Q: What is the target, and where does the binder sit on it?

A: It is a kinase-like domain-containing protein from Mycena. The site combines a helical face with neighbouring strands and loops, including the target's N-terminal segment.

Q: Here is the target sequence: MGALQGPHQPEMVAVKMIRGQSINDSELRKFLQEVHTWSKLDNEHILPLRGITVQLGWTLSIISPWMANGSARKYVSSGSVDPGPLLRDIAEGLHYLHTREDPVYHGDLKGENVLISNGGRALLADFGFSALVDSSFSLSISEPLGGSPLWMAPEKLDGYDDSEATDVYSFAMLTLELFTRRNPFHGETSQNMIQDIKNGRRPRRPNPDSTRNRLTNDWWRLCQLCWDNDPARRWTTNEILRFRPRA

And here is the starting minibinder, 70 residues long: MEKFKALSEKEAEELKEELKKDPDYEMKVFEFDDGGKIEIILDKEGKAVLLIVFNDGKPEFMLLPLEEEQ

Folding the sequences together gives this model.
Amino acid sequence: MGALQGPHQPEMVAVKMIRGQSINDSELRKFLQEVHTWSKLDNEHILPLRGITVQLGWTLSIISPWMANGSARKYVSSGSVDPGPLLRDIAEGLHYLHTREDPVYHGDLKGENVLISNGGRALLADFGFSALVDSSFSLSISEPLGGSPLWMAPEKLDGYDDSEATDVYSFAMLTLELFTRRNPFHGETSQNMIQDIKNGRRPRRPNPDSTRNRLTNDWWRLCQLCWDNDPARRWTTNEILRFRPRA
Amino acid sequence: MEKFKALSEKEAEELKEELKKDPDYEMKVFEFDDGGKIEIILDKEGKAVLLIVFNDGKPEFMLLPLEEEQ
């Protein structure tokens, strides 16, 4: 946590320290591409980039607004928050990214990468700022696969590039995550879950009590429509935004 | 708590030009398809000491940490 000087009073900011040492120019270029892309985004459901700084002789640090409510995963953890309105905010942010003239794909959508504003609204972020403000003195740049396998579309696990359809798949897993307050596939066993996902396995519908009856038939149908094995059959963000699940 | 200030375009360019004169620093430029670029100055250990993001030829997003109060 830090403070950015402003014309009237300091703005509270999150400080994420990124390890500036890269043996591989390809990884540095990928990181800088993400910074460049993020610098051009302007939407109420996208965490804004405030700036980048270098601590003397050390590392890059990314500066963004401080979101005291933390990640969506943390925010729903008590069970007192209905995830539905947050998921609509997330879909709006995703729609903004996907419908730009030069589309942007998030690539690592999960509850830890969604931050909650003081007003209780969701903003997309690349990483879990709430967990990382005072984290390590170094943060790794994304691995070759990047992201978290349990939220990844099967084609991305096979090495295909990010797409609108891979983000929509992750949105389905995020939907389940926020309603259950657990990772996708929580309580399910597998000798090789990644291979099972590639072969078409999807999370089982959770017990209604575990979601406080909030994961209605309509919400469950949305998950199923968004995590289809065939990317061409998955919904678009337009279809997600027009969907009005019944209480 | 760390404190930061935004560098003006003039301040960022002056700092960049000062560091470029020092042989212990190396500048790399990364250009993107939309005409944007990022300039990075590295020290002799390969650590970044200055980063400037350019959108439409204008430097943005450069913050400099301030000294902590004693």

How much is known about their interaction?

A: The structures and all effects on binding are a prediction model's presumably reasonable guesses, not measurements.

Q: The starting design is the running best to begin with. What does the binder change G36→N do?

A: G36, in the binder's third strand, only grazes target H36. The candidate ranks about the same, so the change is not kept. Its placement on the target is too uncertain to say what the asparagine touches.

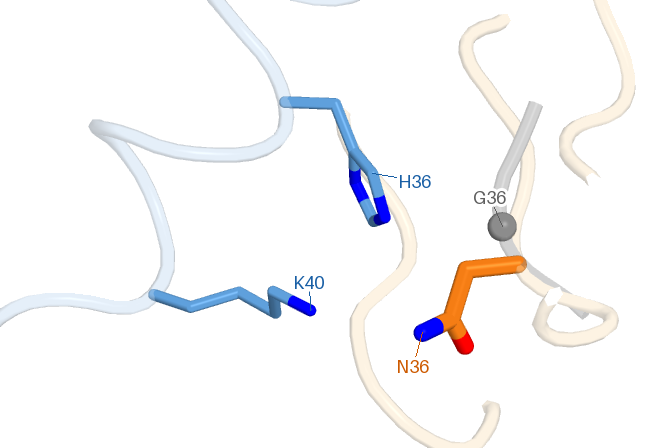
G36→N near target H36 and K40, with the old side chain in gray, the new one in orange and target residues in blue. In every panel, a dashed line is a polar contact in that particular model; only those that persist from model to model count as bonds in the text.

Q: What about F54→T together with M62→D?

A: F54, in the fourth strand, brushes target H36, and M62, in the fifth, brushes target I52. The predicted effect is neutral, and the running best stays. Again, the modelled complex is too unreliable to interpret.

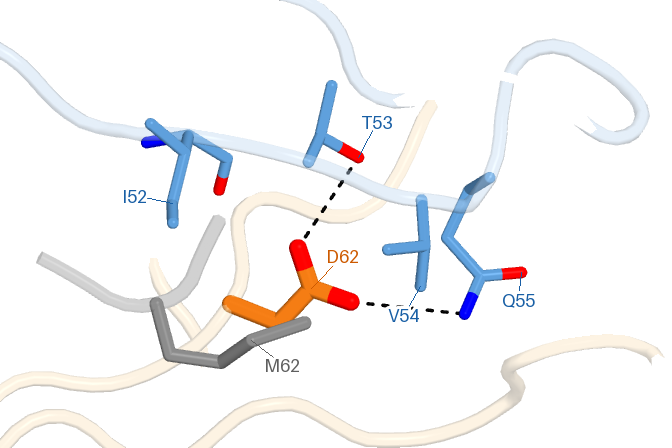
M62→D beside target I52, T53, V54 and Q55.

Q: How does L51→S fare?

A: L51, in the fourth strand, rests against target I52 and L60. This candidate is predicted to bind far more tightly and becomes the running best. Serine still touches target I52 and adds a hydrogen bond to its backbone. Binder A6 gains contacts with target L4 and Q5, and binder L42 with target L56, although some others disappear. The smaller, polar side chain probably lets the binder settle into a better fit.

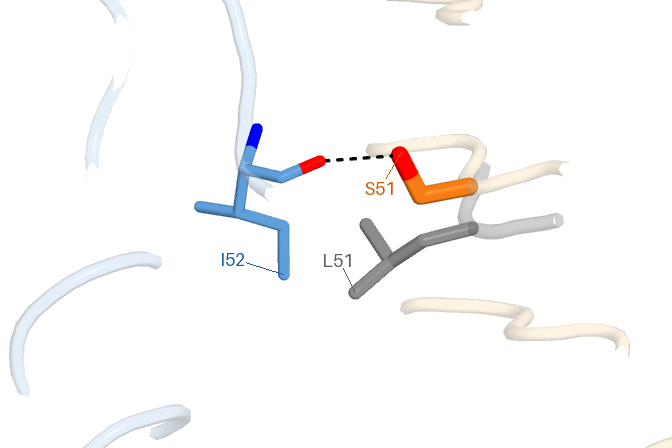
L51→S at target I52, with the old binder laid onto the new pose.

Q: What happens with F4→Y?

A: F4, in the first strand, pairs its backbone with target A3 and Q5 and lies against target L4, V15 and I63. The change is predicted to impair binding and is dropped. Tyrosine keeps the pairing but trades target L4 for T53, and binder L42 and G46 lose their hold on target L56. Its hydroxyl may suit this largely hydrophobic patch poorly.

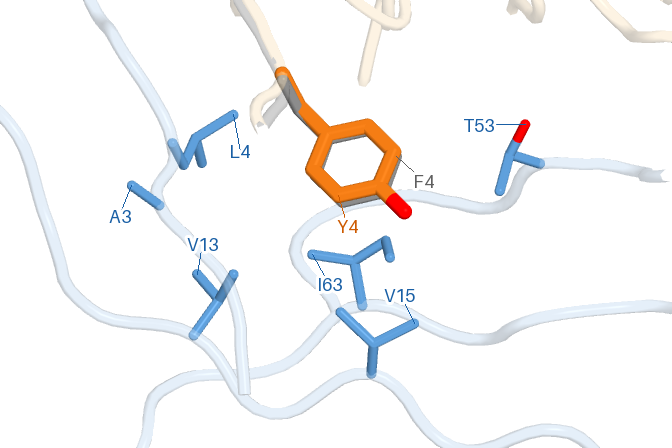
F4→Y among target A3, L4, V13, V15, T53 and I63.

Q: And F61→Q?

A: F61, in the fifth strand, lies across target S39, L49 and R50. Glutamine is predicted to be tolerated, without displacing the running best. It retains only the contact with target R50, which suggests the ring's other contacts contribute little.

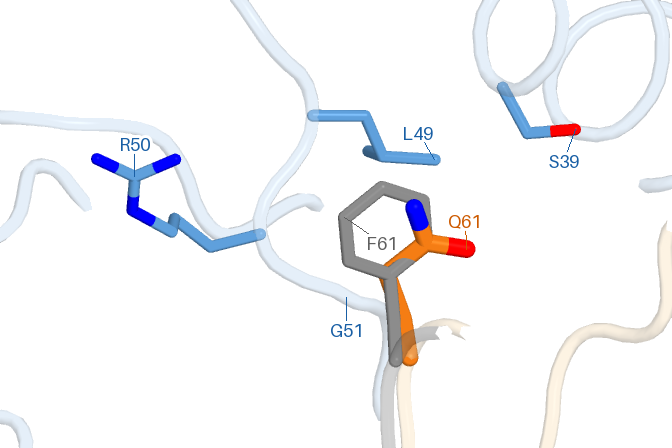
F61→Q near target S39, L49, R50 and G51.

Q: What does G46→I do?

A: G46 sits in a loop and forms a backbone hydrogen bond with target L56. The predicted effect is strongly negative, so glycine stays. That bond survives, but contacts are lost elsewhere, including binder L42 with target L56 and binder A6 with target L4. Glycine allows backbone shapes that branched isoleucine resists, so a strained loop may be shifting the binder.

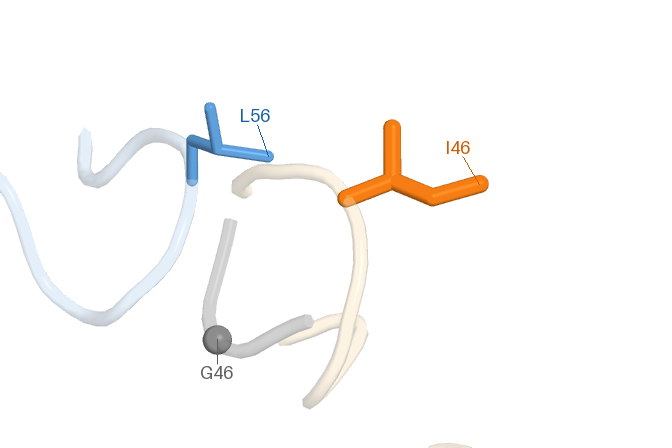
G46→I at target L56, with the old binder laid onto the new pose.

Q: How about V53→I?

A: V53, in the fourth strand, has only marginal contact with target S39. The candidate ranks better and is the new running best. Isoleucine comes just within reach of target V35, S39, L49 and I52. Its extra carbon may help fill a mostly hydrophobic gap, though such light contacts are thin evidence.

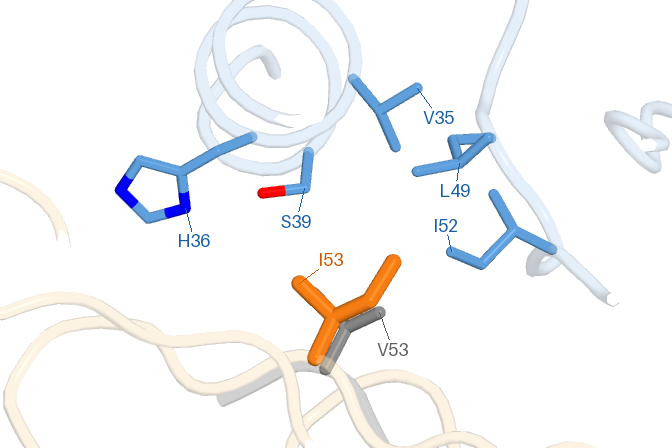
V53→I among target V35, H36, S39, L49 and I52.

Q: What is predicted for F32→Q?

A: F32, in the second strand, covers L32, Q33 and H36 on the target's helix. The candidate is predicted to bind more weakly and is set aside. Glutamine touches target Q33 and H36 but loses L32. The salt bridge from binder K28 to target D25 also goes, as do hydrogen bonds from binder E31 and D34. The ring probably steadies this edge of the binder against the helix.

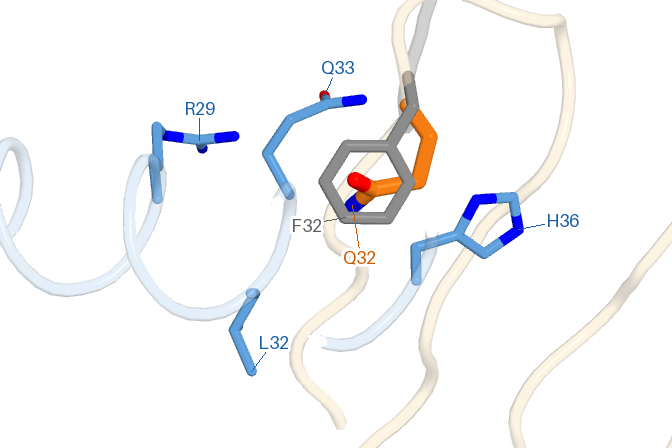
F32→Q facing target R29, L32, Q33 and H36.

Q: And I53→F?

A: I53 lightly touches target V35, S39, L49 and I52. The predicted effect is negative, so isoleucine remains. Phenylalanine presses against all of these and target G51, but binder S51 no longer nestles against target I52, and binder N55 loses its bond to the backbone of target S39. The ring seems to gain its contacts by crowding its neighbours.

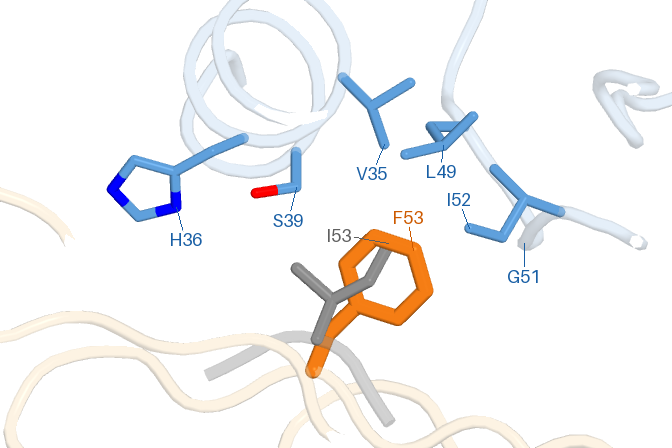
I53→F among target V35, S39, L49, G51 and I52.

Q: What comes of E2→L?

A: E2, in the binder's N-terminal loop, pairs through its backbone with target A3. The candidate ranks about level and is not carried forward. Leucine preserves the pairing and reaches target V15, so the backbone may matter more here than the side chain.

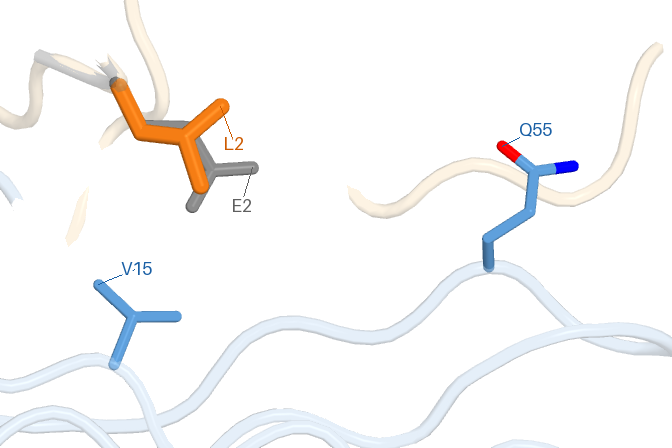
E2→L near target V15 and Q55.

Q: How does A6→F fare?

A: A6, in the first strand, touches target L4 and shares a backbone hydrogen bond with target Q5. The change is predicted to be damaging and is dropped. Phenylalanine keeps both interactions and adds target P7, so the contacts do not explain the result.

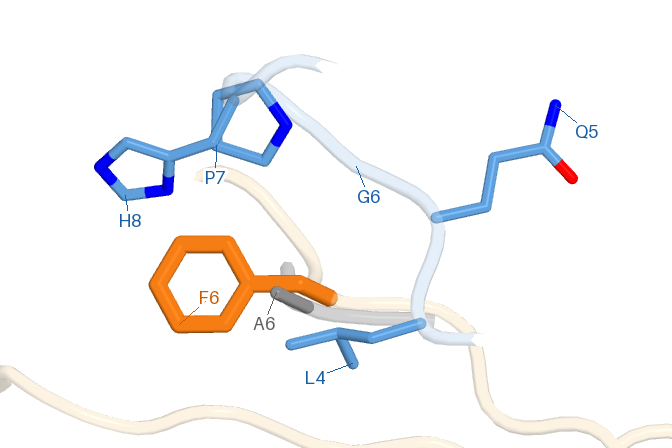
A6→F along target L4, Q5, G6, P7 and H8.

Q: What about E2→D with F32→I?

A: E2 has its backbone bond to target A3, and F32 covers target L32, Q33 and H36. The pair ranks worse, and neither change is kept. Both new residues retain those partners, but binder F30 and E31 lose target R29, and the salt bridge to target D25 breaks. The resemblance to F32→Q points toward the missing ring, though the two changes cannot be separated here.

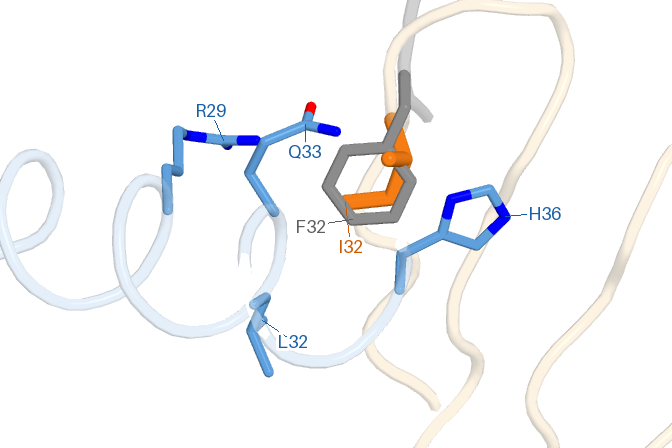
F32→I facing target R29, L32, Q33 and H36.

Q: What does A48→S do?

A: A48, in a loop, leans on target V54 and pairs with its backbone. Serine is predicted to improve binding, and this candidate becomes the running best. It keeps both interactions and adds another hydrogen bond to that backbone, while binder F4 gains target V13 and T53. The small hydroxyl probably secures the loop without crowding it.

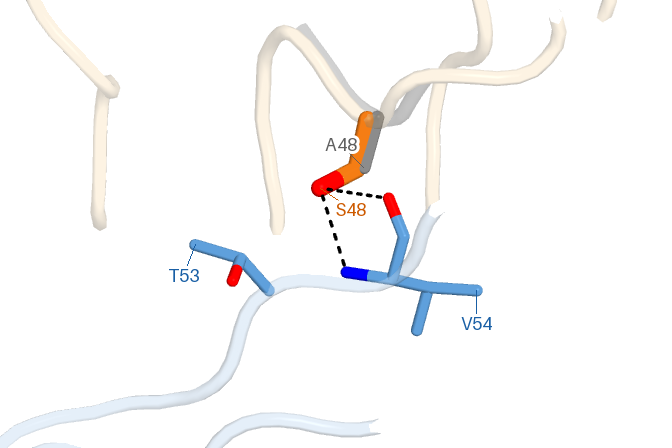
A48→S beside target T53 and V54.

Q: And A6→I?

A: A6 still touches target L4 and pairs with target Q5. The predicted effect is neutral, so alanine stays. Isoleucine holds on to target L4 but loses the backbone bond, while binder L66 reaches target Q5. The gains and losses may cancel.

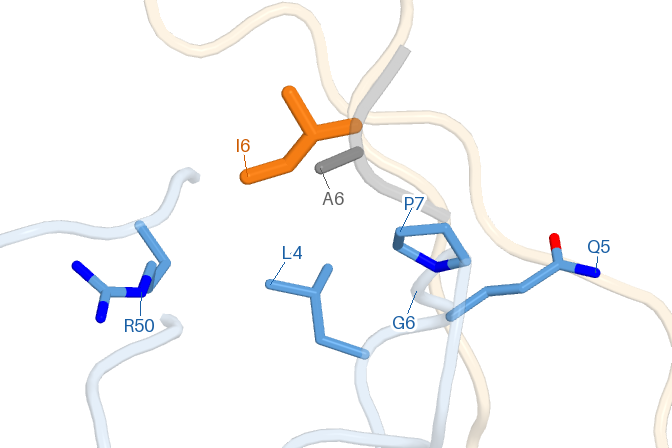
A6→I near target L4, Q5, G6, P7 and R50.

Q: What happens when F32→S comes with G36→Q?

A: F32 lies on target L32, Q33 and H36, and G36 skims target H36. The candidate is predicted to bind far more weakly and is discarded. There is no dependable structure from which to read new contacts. Losing the ring would fit the other results at binder position 32, but G36→Q may contribute.

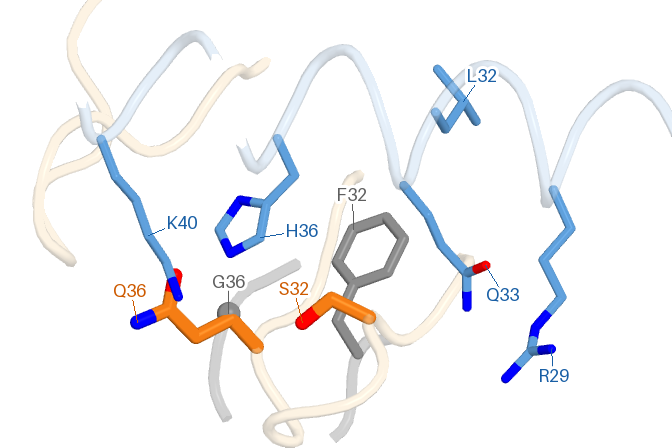
F32→S and G36→Q near target R29, L32, Q33, H36 and K40.

Q: How about K28→L with S51→Y?

A: K28, in the second strand, has no consistent target partner in this model of the running best, and S51 hydrogen-bonds to the backbone of target I52. The pair ranks far worse and is dropped. Leucine grazes target L56. Tyrosine still bonds to target I52 and lies against it and G51, but binder F4, A6 and L63 lose contacts. Bulk at binder position 51 may disturb the fit, consistent with L51→S, although K28→L could share the blame.

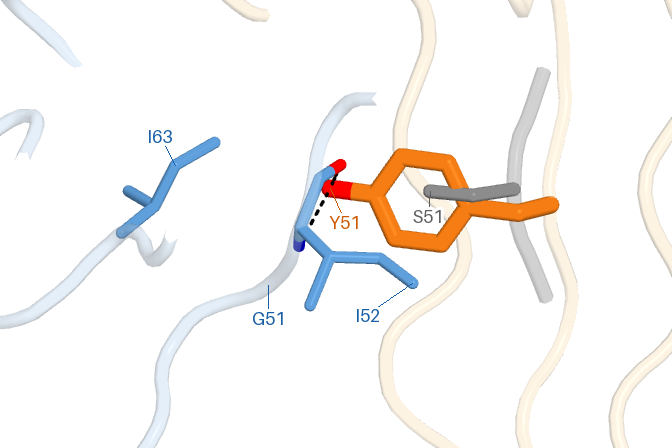
S51→Y beside target G51, I52 and I63.

Q: What is predicted for L42→F with F54→Y?

A: L42, in the third strand, now only brushes target V54, and F54 does the same with target H36. The pair is predicted to be advantageous, and both changes enter the running best. F42 rests on target V54 and L56, Y54 remains peripheral, and the backbone of binder G46 gains a hydrogen bond to target Q55. Better hydrophobic coverage by F42 is plausible, but neither change appears alone.

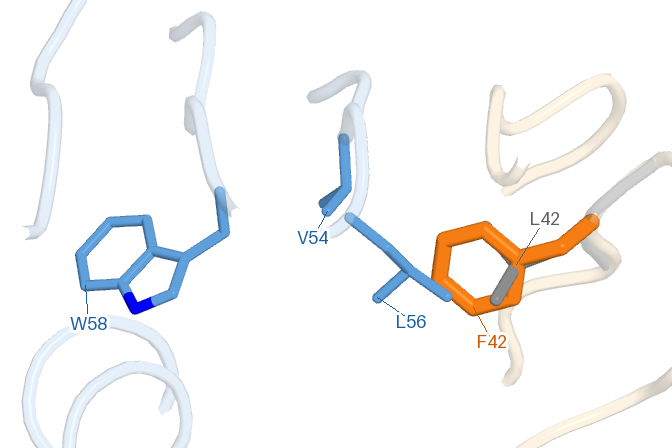
L42→F near target V54, L56 and W58.

Q: And E2→I with F42→R?

A: E2 pairs with target A3, and F42 covers target V54 and L56. The predicted effect is strongly negative, leaving the running best unchanged. Isoleucine keeps the pairing, but arginine leaves the ring's partners for target W58, and binder E45 and G46 lose their bonds to target Q55. A charge probably suits that hydrophobic patch poorly, though E2→I may also play a part.

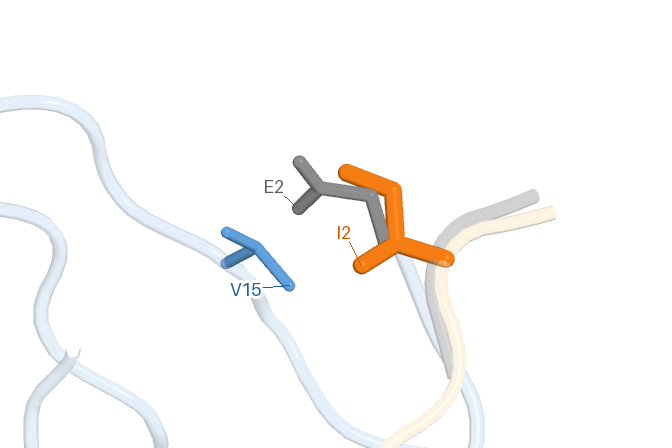
E2→I near target V15.

Q: Which candidate is best overall?

A: The one carrying L42→F, A48→S, L51→S, V53→I and F54→Y. It ranks far better than the start, and its interface is predicted with confidence. Its sequence is: MEKFKALSEKEAEELKEELKKDPDYEMKVFEFDDGGKIEIIFDKEGKSVLSIIYNDGKPEFMLLPLEEEQ

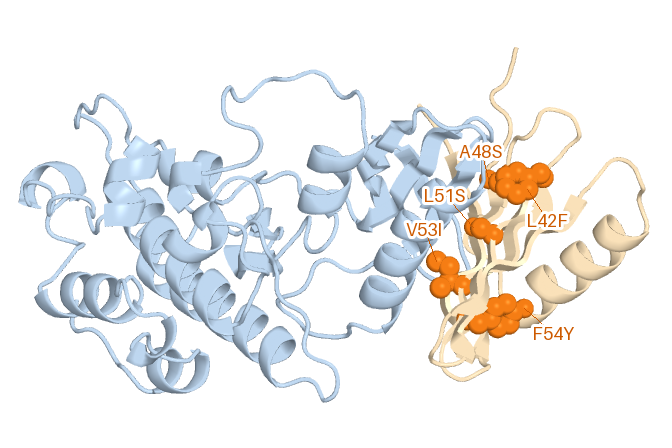
The whole final complex, with the target in pale blue, the binder in pale orange and side chains that differ from the start as orange spheres.

Q: So what does this target want from a binder?

A: Along the target's strand at I52 and V54, the predictions favor small side chains that hydrogen-bond to backbone: serine at binder positions 51 and 48. Between that strand and the helix, they favor isoleucine at binder position 53 over both valine and phenylalanine.

They also favor phenylalanine on the hydrophobic patches: binder F4 against target V13, V15 and I63, binder F32 on the helix and, judging only from paired changes, binder F42 on target V54 and L56. Backbone pairing with target A3 and Q5 supports these contacts, as do modelled salt bridges from binder K28 and D34 to target D25 and K40. Binder positions 2 and 61 appear more forgiving.

In the binder, the predictions argue against a hydroxyl on F4, phenylalanine at position 6, isoleucine in place of G46 and losing the ring at 32. With less certainty, they also disfavor bulk at 51 and a charge at 42. A larger side chain that touches more of the target can still rank worse, especially when its neighbours lose their own contacts.